# An antibody Fv against a GIY-YIG domain protein

The starting design was an antibody Fv modelled against a GIY-YIG catalytic domain-containing protein from Eubacteriales, of which the sequence here may be a single domain. Nothing was measured in a laboratory: the structures and the effect of every swap were computed.

Target: MKDKKSKKALRAQYEERTITGGVYVIRNTQSGQILLESTTDLTGSRNRFDFARKTGAGVNLKLQRDWSHLGGDQFEFEVLETLDKSETQTGEAFAEDLEVLEEFWQEKLKDAYFY

Starting design: VH: EVQLQQSGPELVQPGASVKISCKTSGYNFEFFTMHWVKQSHGKSLEWIGGIWPLLGKTSYKQSFKDKATLTVDKSSSTAYMELNSLTSEDSAVYYCATGGYQYWGQGTLVTVSA VL: DILLTQSPAILSVSPGERVSFSCRASQSVRSGLHWFQQRINGSPRLLIEYASDLLSGIPSRFSGSGSGTDFTLTINSVESEDIADYYCQQASGNPLTFGSGTKLEIK

The predicted pose of the binder on its target:
Amino acid sequence: MKDKKSKKALRAQYEERTITGGVYVIRNTQSGQILLESTTDLTGSRNRFDFARKTGAGVNLKLQRDWSHLGGDQFEFEVLETLDKSETQTGEAFAEDLEVLEEFWQEKLKDAYFY
Amino acid sequence: EVQLQQSGPELVQPGASVKISCKTSGYNFEFFTMHWVKQSHGKSLEWIGGIWPLLGKTSYKQSFKDKATLTVDKSSSTAYMELNSLTSEDSAVYYCATGGYQYWGQGTLVTVSA
Amino acid sequence: DILLTQSPAILSVSPGERVSFSCRASQSVRSGLHWFQQRINGSPRLLIEYASDLLSGIPSRFSGSGSGTDFTLTINSVESEDIADYYCQQASGNPLTFGSGTKLEIK
């Protein structure tokens, strides 16, 4: 049954199938101003940010003014907390959990300098 | 009402280390990047690095990565910069600045004796 | 690193004169350029951010212009309190860099 795979290989295969959402910020490194968001697909959201940094295309509307001044190199994608979807959880329930997690972080950071 | 109060001047021997403090008040310390800047006598300003206190995330100019270490103490709203392995080239005034460079400390003179 | 070249190194003018400071970047910094004043024995003081945005509390005789690679700080009627060194700083590229400065002297 478990004849040739190492623990490391099995762990990597499991992690590839895991759906990970989270709460993140995009931070203006000059001012400290942040855009706080949640996502059911953290990898997808990071990839969209990386694309905007590389190309200048698809910049979030709230960031566009400062991005035009500074360029993408002065913005950082910072994960605050991750949440793995459970195997028995519906996609809708997962999204609701992330909304709750976002509300927790909004309260924790209520005095932050938001976009 | 925003204040950045730096620790006093340092006279140190070559090879020593120094830790400069920047105690803050009058704004939300955790949410603004703290920048550190070097000014050698009669010379321009040089950016050393910055730290975002909320997550302790740092960035450094490459030439300072092995020279400077930035930390914060959130409970006292204080930022720190440690300079190691001091040489005469490290003799300068060092500033902390925050609020997008709107607020500056008074500067800390570091003198490395020959 | 993005080099900022300030010229001239020294400006010597009479009170009431208009003066302009030049800052040129080795590559585009968009409008991510800031201007600072530093009086003798003082800390840098931010005058203008993002090339042209005057900070609250800075006298209206100061103004800034430019984008890309060529930037200008102007004092439209110099006062004796303006004796200082003036620096530009770019915040578009990493690492952040400062110009070499221009010293303003009042005759």

Residues are numbered sequentially along each chain, not by an antibody scheme, and binder residues are marked heavy or light.

The light chain sat against the end of a target helix. Light R30, S31, G32 and Y50 gathered around target H69, and light D53 formed a salt bridge with target R65. In CDR-L3, light S92 and N94 hydrogen-bonded to target Q74, while light A91 and L96 rested against target Q30.

Heavy W52 lay on target strand residues R27 and I34, and heavy K57 met target E78. Heavy T33 hydrogen-bonded to the backbone of target T29. Heavy F31, F32 and L54 covered a patch formed by target L109, D111, A112 and Y113. Each step was compared with the incumbent, the best design up to that point.

## 1. Light Y50F

With light Y50F, the binder was predicted to hold the target about as tightly as before. In CDR-L2, phenylalanine lay against target H69 and L70 just as tyrosine had, suggesting that the hydroxyl added little. The starting design remained the incumbent.

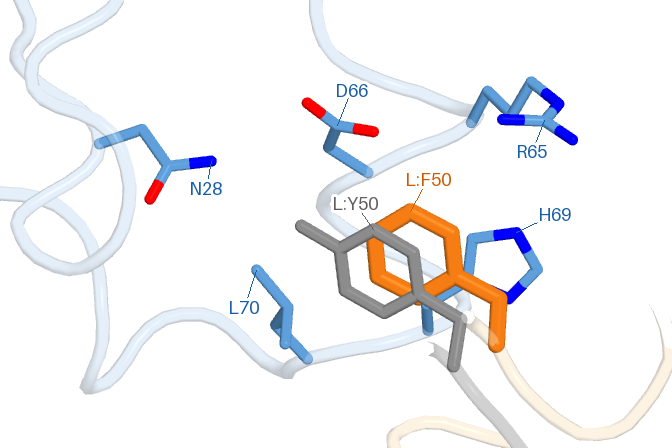
Light Y50F beside target N28, R65, D66, H69 and L70, with the old side chain gray, the new one orange and target residues blue. Only one of the repeated predictions is pictured each time, with dashes for its possible hydrogen bonds; a bond that most other predictions lack is treated as absent in the text.

## 2. Light G93Q

With light G93Q applied, modelled binding was maintained, and the swap was not kept. Like glycine, glutamine at this CDR-L3 position only grazed target Q74. Hydrogen bonds appeared between heavy Y101 and target Q30 and between the light A91 backbone and target Q74, but the light S92 backbone lost its bond to that same glutamine.

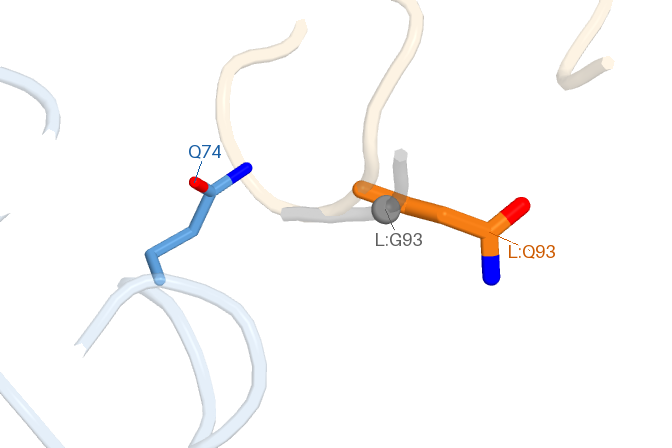
Light G93Q beside target Q74.

## 3. Heavy Y101T

The heavy Y101T variant was computed to bind about as strongly as the incumbent, which stayed in place. The CDR-H3 tyrosine had only brushed target Q30, and threonine made no lasting contact. In this design there was apparently little to lose.

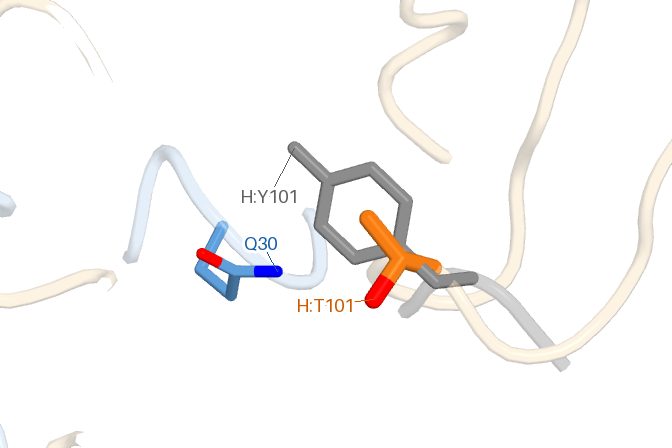
Heavy Y101T near target Q30.

## 4. Heavy G99L

Heavy G99L appeared neutral for predicted binding and was set aside. Neither glycine nor leucine at this CDR-H3 position engaged the target consistently, so the added hydrophobic bulk presumably found no partner there.

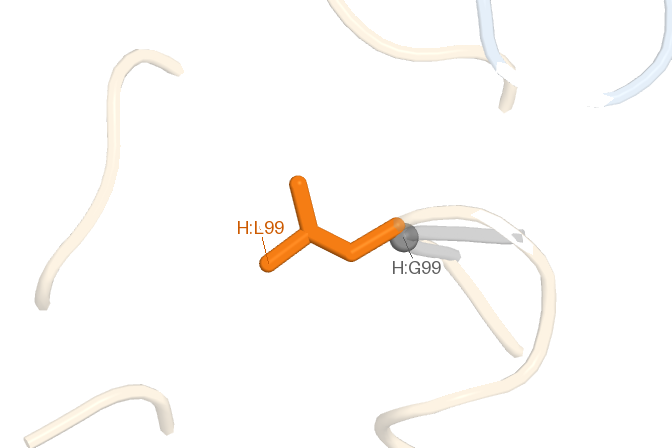
Heavy G99L, with no target residue close enough to be drawn.

## 5. Light L96F

In the computed comparison, light L96F came out even and was not adopted. The CDR-L3 leucine had rested on target Q30, and phenylalanine also reached target Q74. Heavy Y101 and light H34 closed in on target Q30, the histidine with a hydrogen bond. Why these additions brought no benefit was unclear.

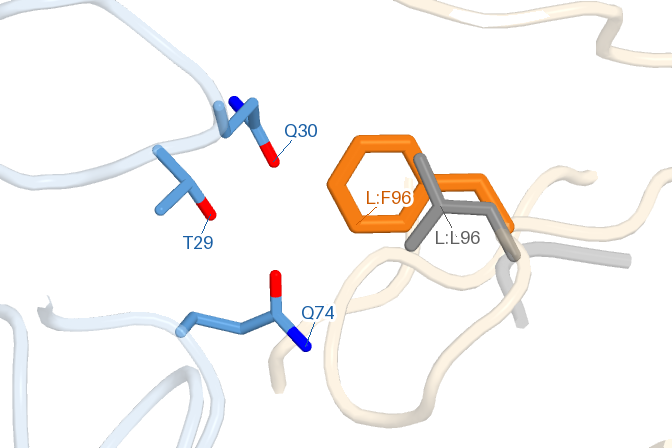
Light L96F beside target T29, Q30 and Q74.

## 6. Light S92T

Light S92T appeared inconsequential for modelled binding, so serine stayed. The CDR-L3 serine had hydrogen-bonded to the backbone of target L70, whereas threonine, with its extra methyl group, leaned against that residue. The backbone bond to target Q74 survived. The salt bridge between light D53 and target R65 disappeared without evident net cost.

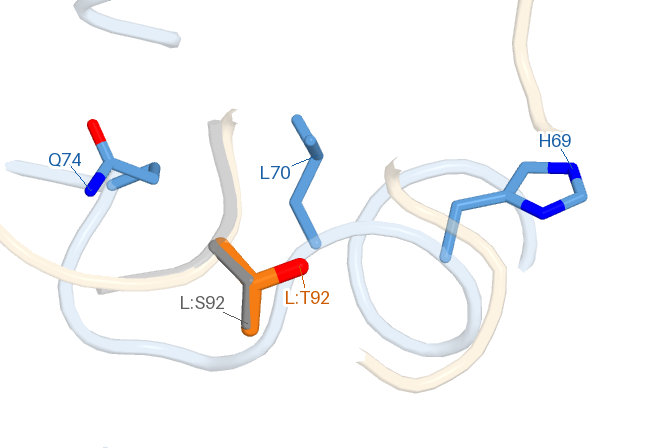
Light S92T beside target H69, L70 and Q74.

## 7. Heavy F31V

With heavy F31V, the binder was expected to bind about as tightly, and the starting design still stood. The CDR-H1 phenylalanine had spanned target L109, D111 and A112, while valine reached only the alanine. The ring's wider coverage therefore seemed dispensable.

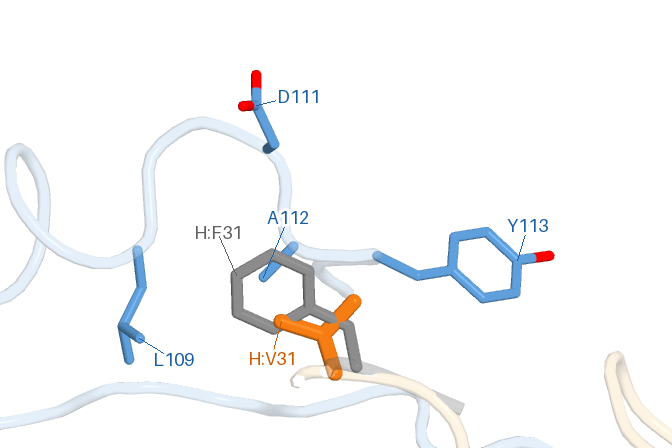
Heavy F31V beside target L109, D111, A112 and Y113.

## 8. Light L96V

With light L96V applied, predicted binding was enhanced, and this variant became the incumbent. Leucine had pressed against target Q30, which the shorter valine scarcely reached. Heavy Y101 gained a hydrogen bond to target Q30, and the light A91 backbone gained one to target Q74.

A smaller nonpolar side chain may have let neighbouring polar groups settle around these glutamines. The same bonds had appeared without benefit in step 2, but this time the light S92 backbone also kept its hold on target Q74.

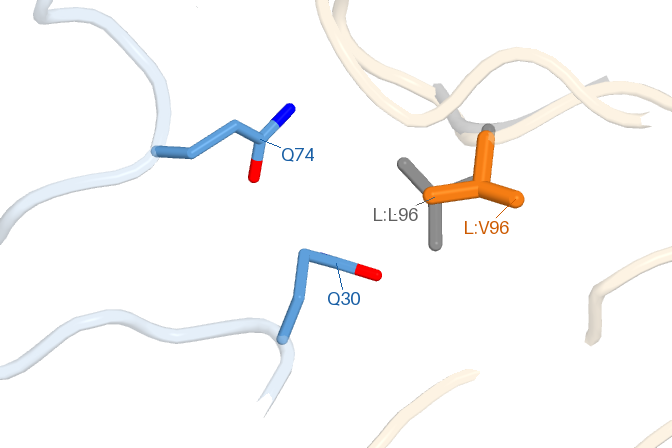
Light L96V near target Q30 and Q74.

## 9. Light N94L

The light N94L variant was predicted to bind less strongly than the incumbent and was dropped. In the incumbent, this CDR-L3 asparagine hydrogen-bonded to target Q74 and to the backbone of target D73. Leucine merely lay against target Q74, and light R30 lost contact with target L70. Leucine is similar in size but has no side-chain amide, so the missing hydrogen bonds were the likely cause.

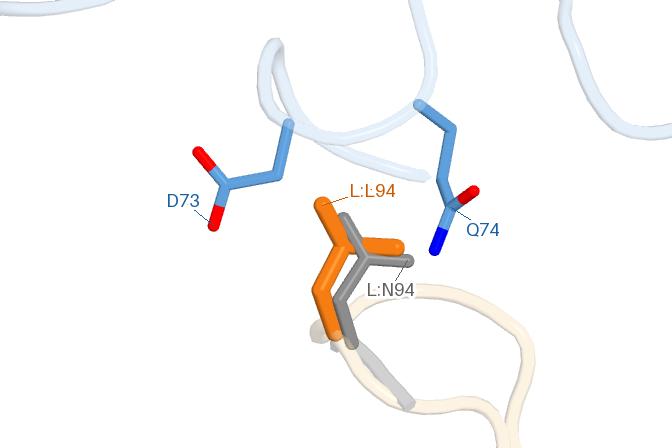
Light N94L beside target D73 and Q74.

## 10. Heavy W52F

Heavy W52F appeared to boost modelled binding and was carried forward with light L96V. In the incumbent, the CDR-H2 tryptophan had covered target V25, R27 and I34. Phenylalanine kept only target R27 and added target G32, while heavy K57 lost a salt bridge to target E78. The smaller ring may have fitted better where the target strand meets its loop, though the contacts alone did not explain the gain.

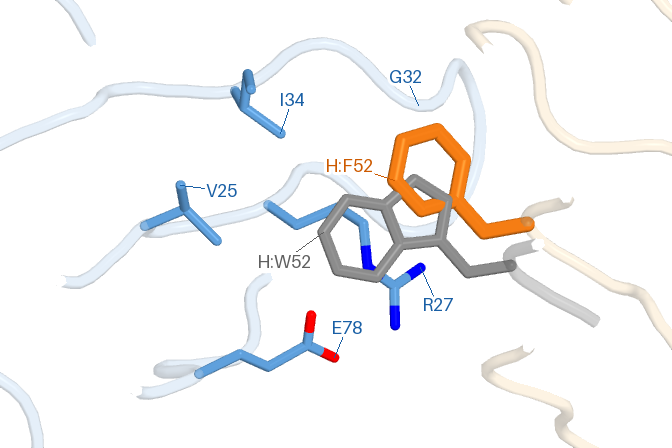
Heavy W52F beside target V25, R27, G32, I34 and E78.

## 11. Light V29N

Light V29N looked like a downgrade in computed binding, and valine was retained. Both residues made only glancing contact with target H69. Nearby, however, light S31 lost its backbone-to-backbone hydrogen bond with target H69, and light S92 lost its bond to the backbone of target L70.

Target E78 gained a contact with heavy L55 and recovered its salt bridge to heavy K57, which did not compensate. The nonpolar valine probably supported the shape of CDR-L1 in a way that asparagine could not.

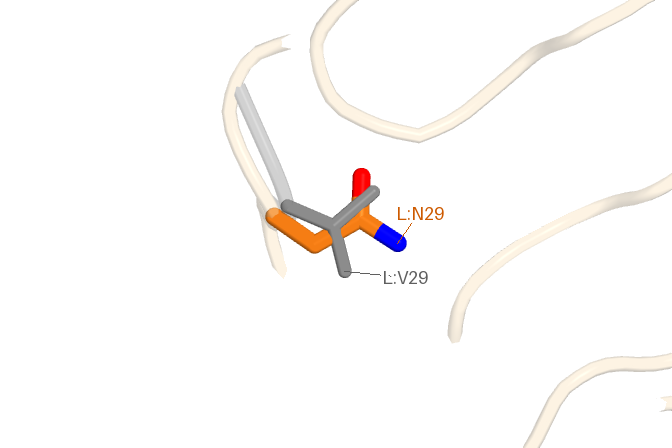
Light V29N, with no target residue near enough to be shown.

## 12. Light V96E

Light V96E appeared severely detrimental to predicted binding and was rejected. Where valine had hardly met target Q30, glutamate hydrogen-bonded to it, and heavy Y101 lost its own bond to that residue. The salt bridge between heavy K57 and target E78 returned.

This position typically lies where the heavy and light chains meet, and leucine, phenylalanine and valine had all been tolerated there. Burying a charge plausibly cost far more than the new hydrogen bond repaid.

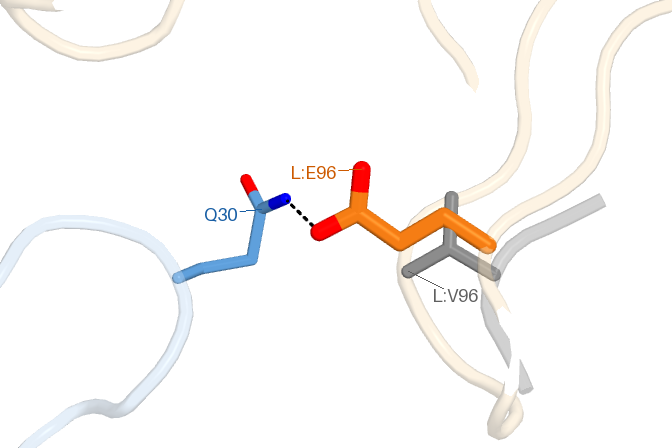
Light V96E beside target Q30.

## 13. Heavy L54F

With heavy L54F, the binder was predicted to grip the target more tightly, and the swap joined light L96V and heavy W52F in the incumbent. The CDR-H2 leucine had touched target L109, and phenylalanine extended to target W105, a helical turn away. Heavy F31 also regained contact with target L109, and heavy L55 met target E78. The aromatic ring probably covered this hydrophobic helix face more fully.

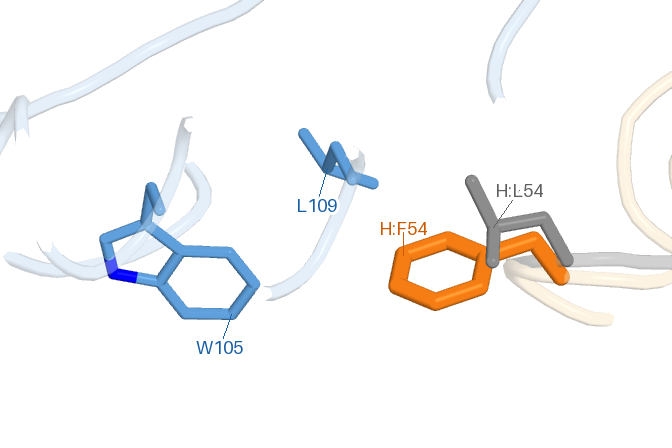
Heavy L54F beside target W105 and L109.

## 14. Heavy N28R

With heavy N28R applied, computed binding was essentially unchanged, and the incumbent stood. The CDR-H1 asparagine had only skimmed target D111, whereas arginine lay against it and formed a salt bridge. The attraction may have been offset by the cost of shedding water and ordering a long side chain.

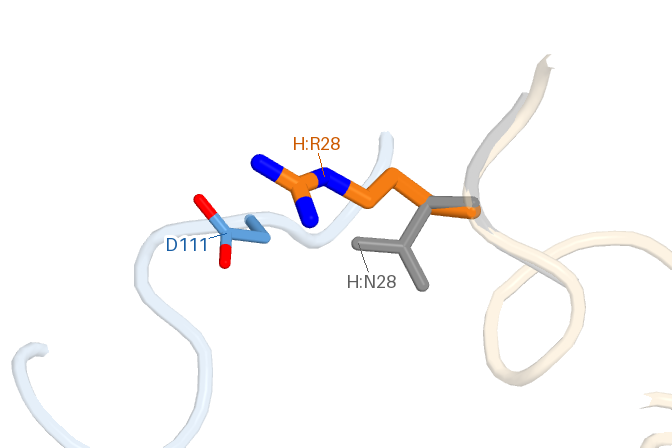
Heavy N28R beside target D111.

## 15. Heavy G100T

The heavy G100T variant was modelled as binding about as strongly as the incumbent and was not kept. The CDR-H3 glycine had been at the edge of contact with target Q30, and threonine settled against target S31 instead. There seemed to be room for a small side chain, but no reward for it.

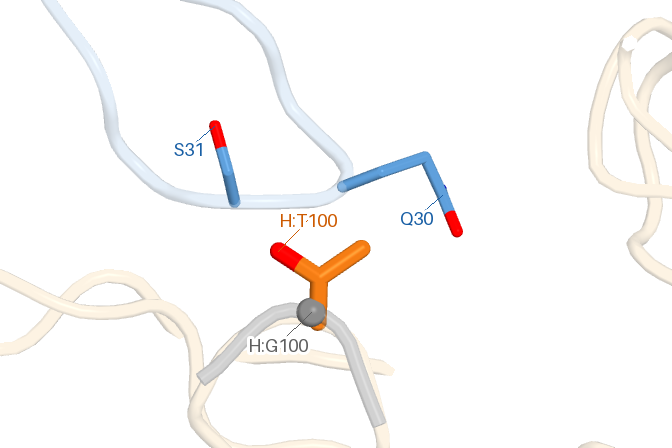
Heavy G100T beside target Q30 and S31.

## The resulting design

The best design combined light L96V, heavy W52F and heavy L54F. It was predicted to bind far better than the starting design, and its interface was modelled with confidence.

Final design: VH: EVQLQQSGPELVQPGASVKISCKTSGYNFEFFTMHWVKQSHGKSLEWIGGIFPFLGKTSYKQSFKDKATLTVDKSSSTAYMELNSLTSEDSAVYYCATGGYQYWGQGTLVTVSA VL: DILLTQSPAILSVSPGERVSFSCRASQSVRSGLHWFQQRINGSPRLLIEYASDLLSGIPSRFSGSGSGTDFTLTINSVESEDIADYYCQQASGNPVTFGSGTKLEIK

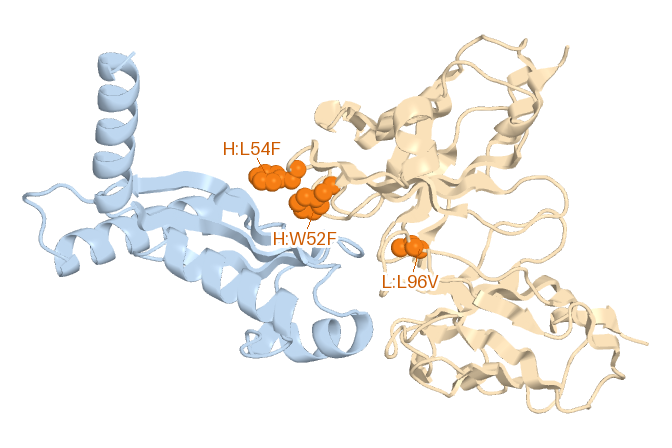
The whole final complex, with the target pale blue, the binder pale orange and the side chains that differ from the start as orange spheres.

## What this target wants from a binder

In CDR-H2, the predictions favored aromatic rings of matched size: phenylalanine over tryptophan at heavy 52, against target R27 and G32, and phenylalanine over leucine at heavy 54, against target W105 and L109.

Around target Q30, they favored a small nonpolar residue at light 96, with hydrogen bonding left to heavy Y101 and H35, while heavy T33 held the adjoining target backbone. They also favored a hydrogen-bonding side chain at light 94, facing target D73 and Q74. Valine was preferred at light 29, probably because it supported the bonds from light S31 and S92 to target H69 and L70.

The predictions argued most strongly against glutamate at light 96, and also against leucine at light 94 and asparagine at light 29. A salt bridge to target D111 and extra bulk in CDR-H3 brought no predicted advantage, suggesting that fit mattered more to this target than simply adding contacts.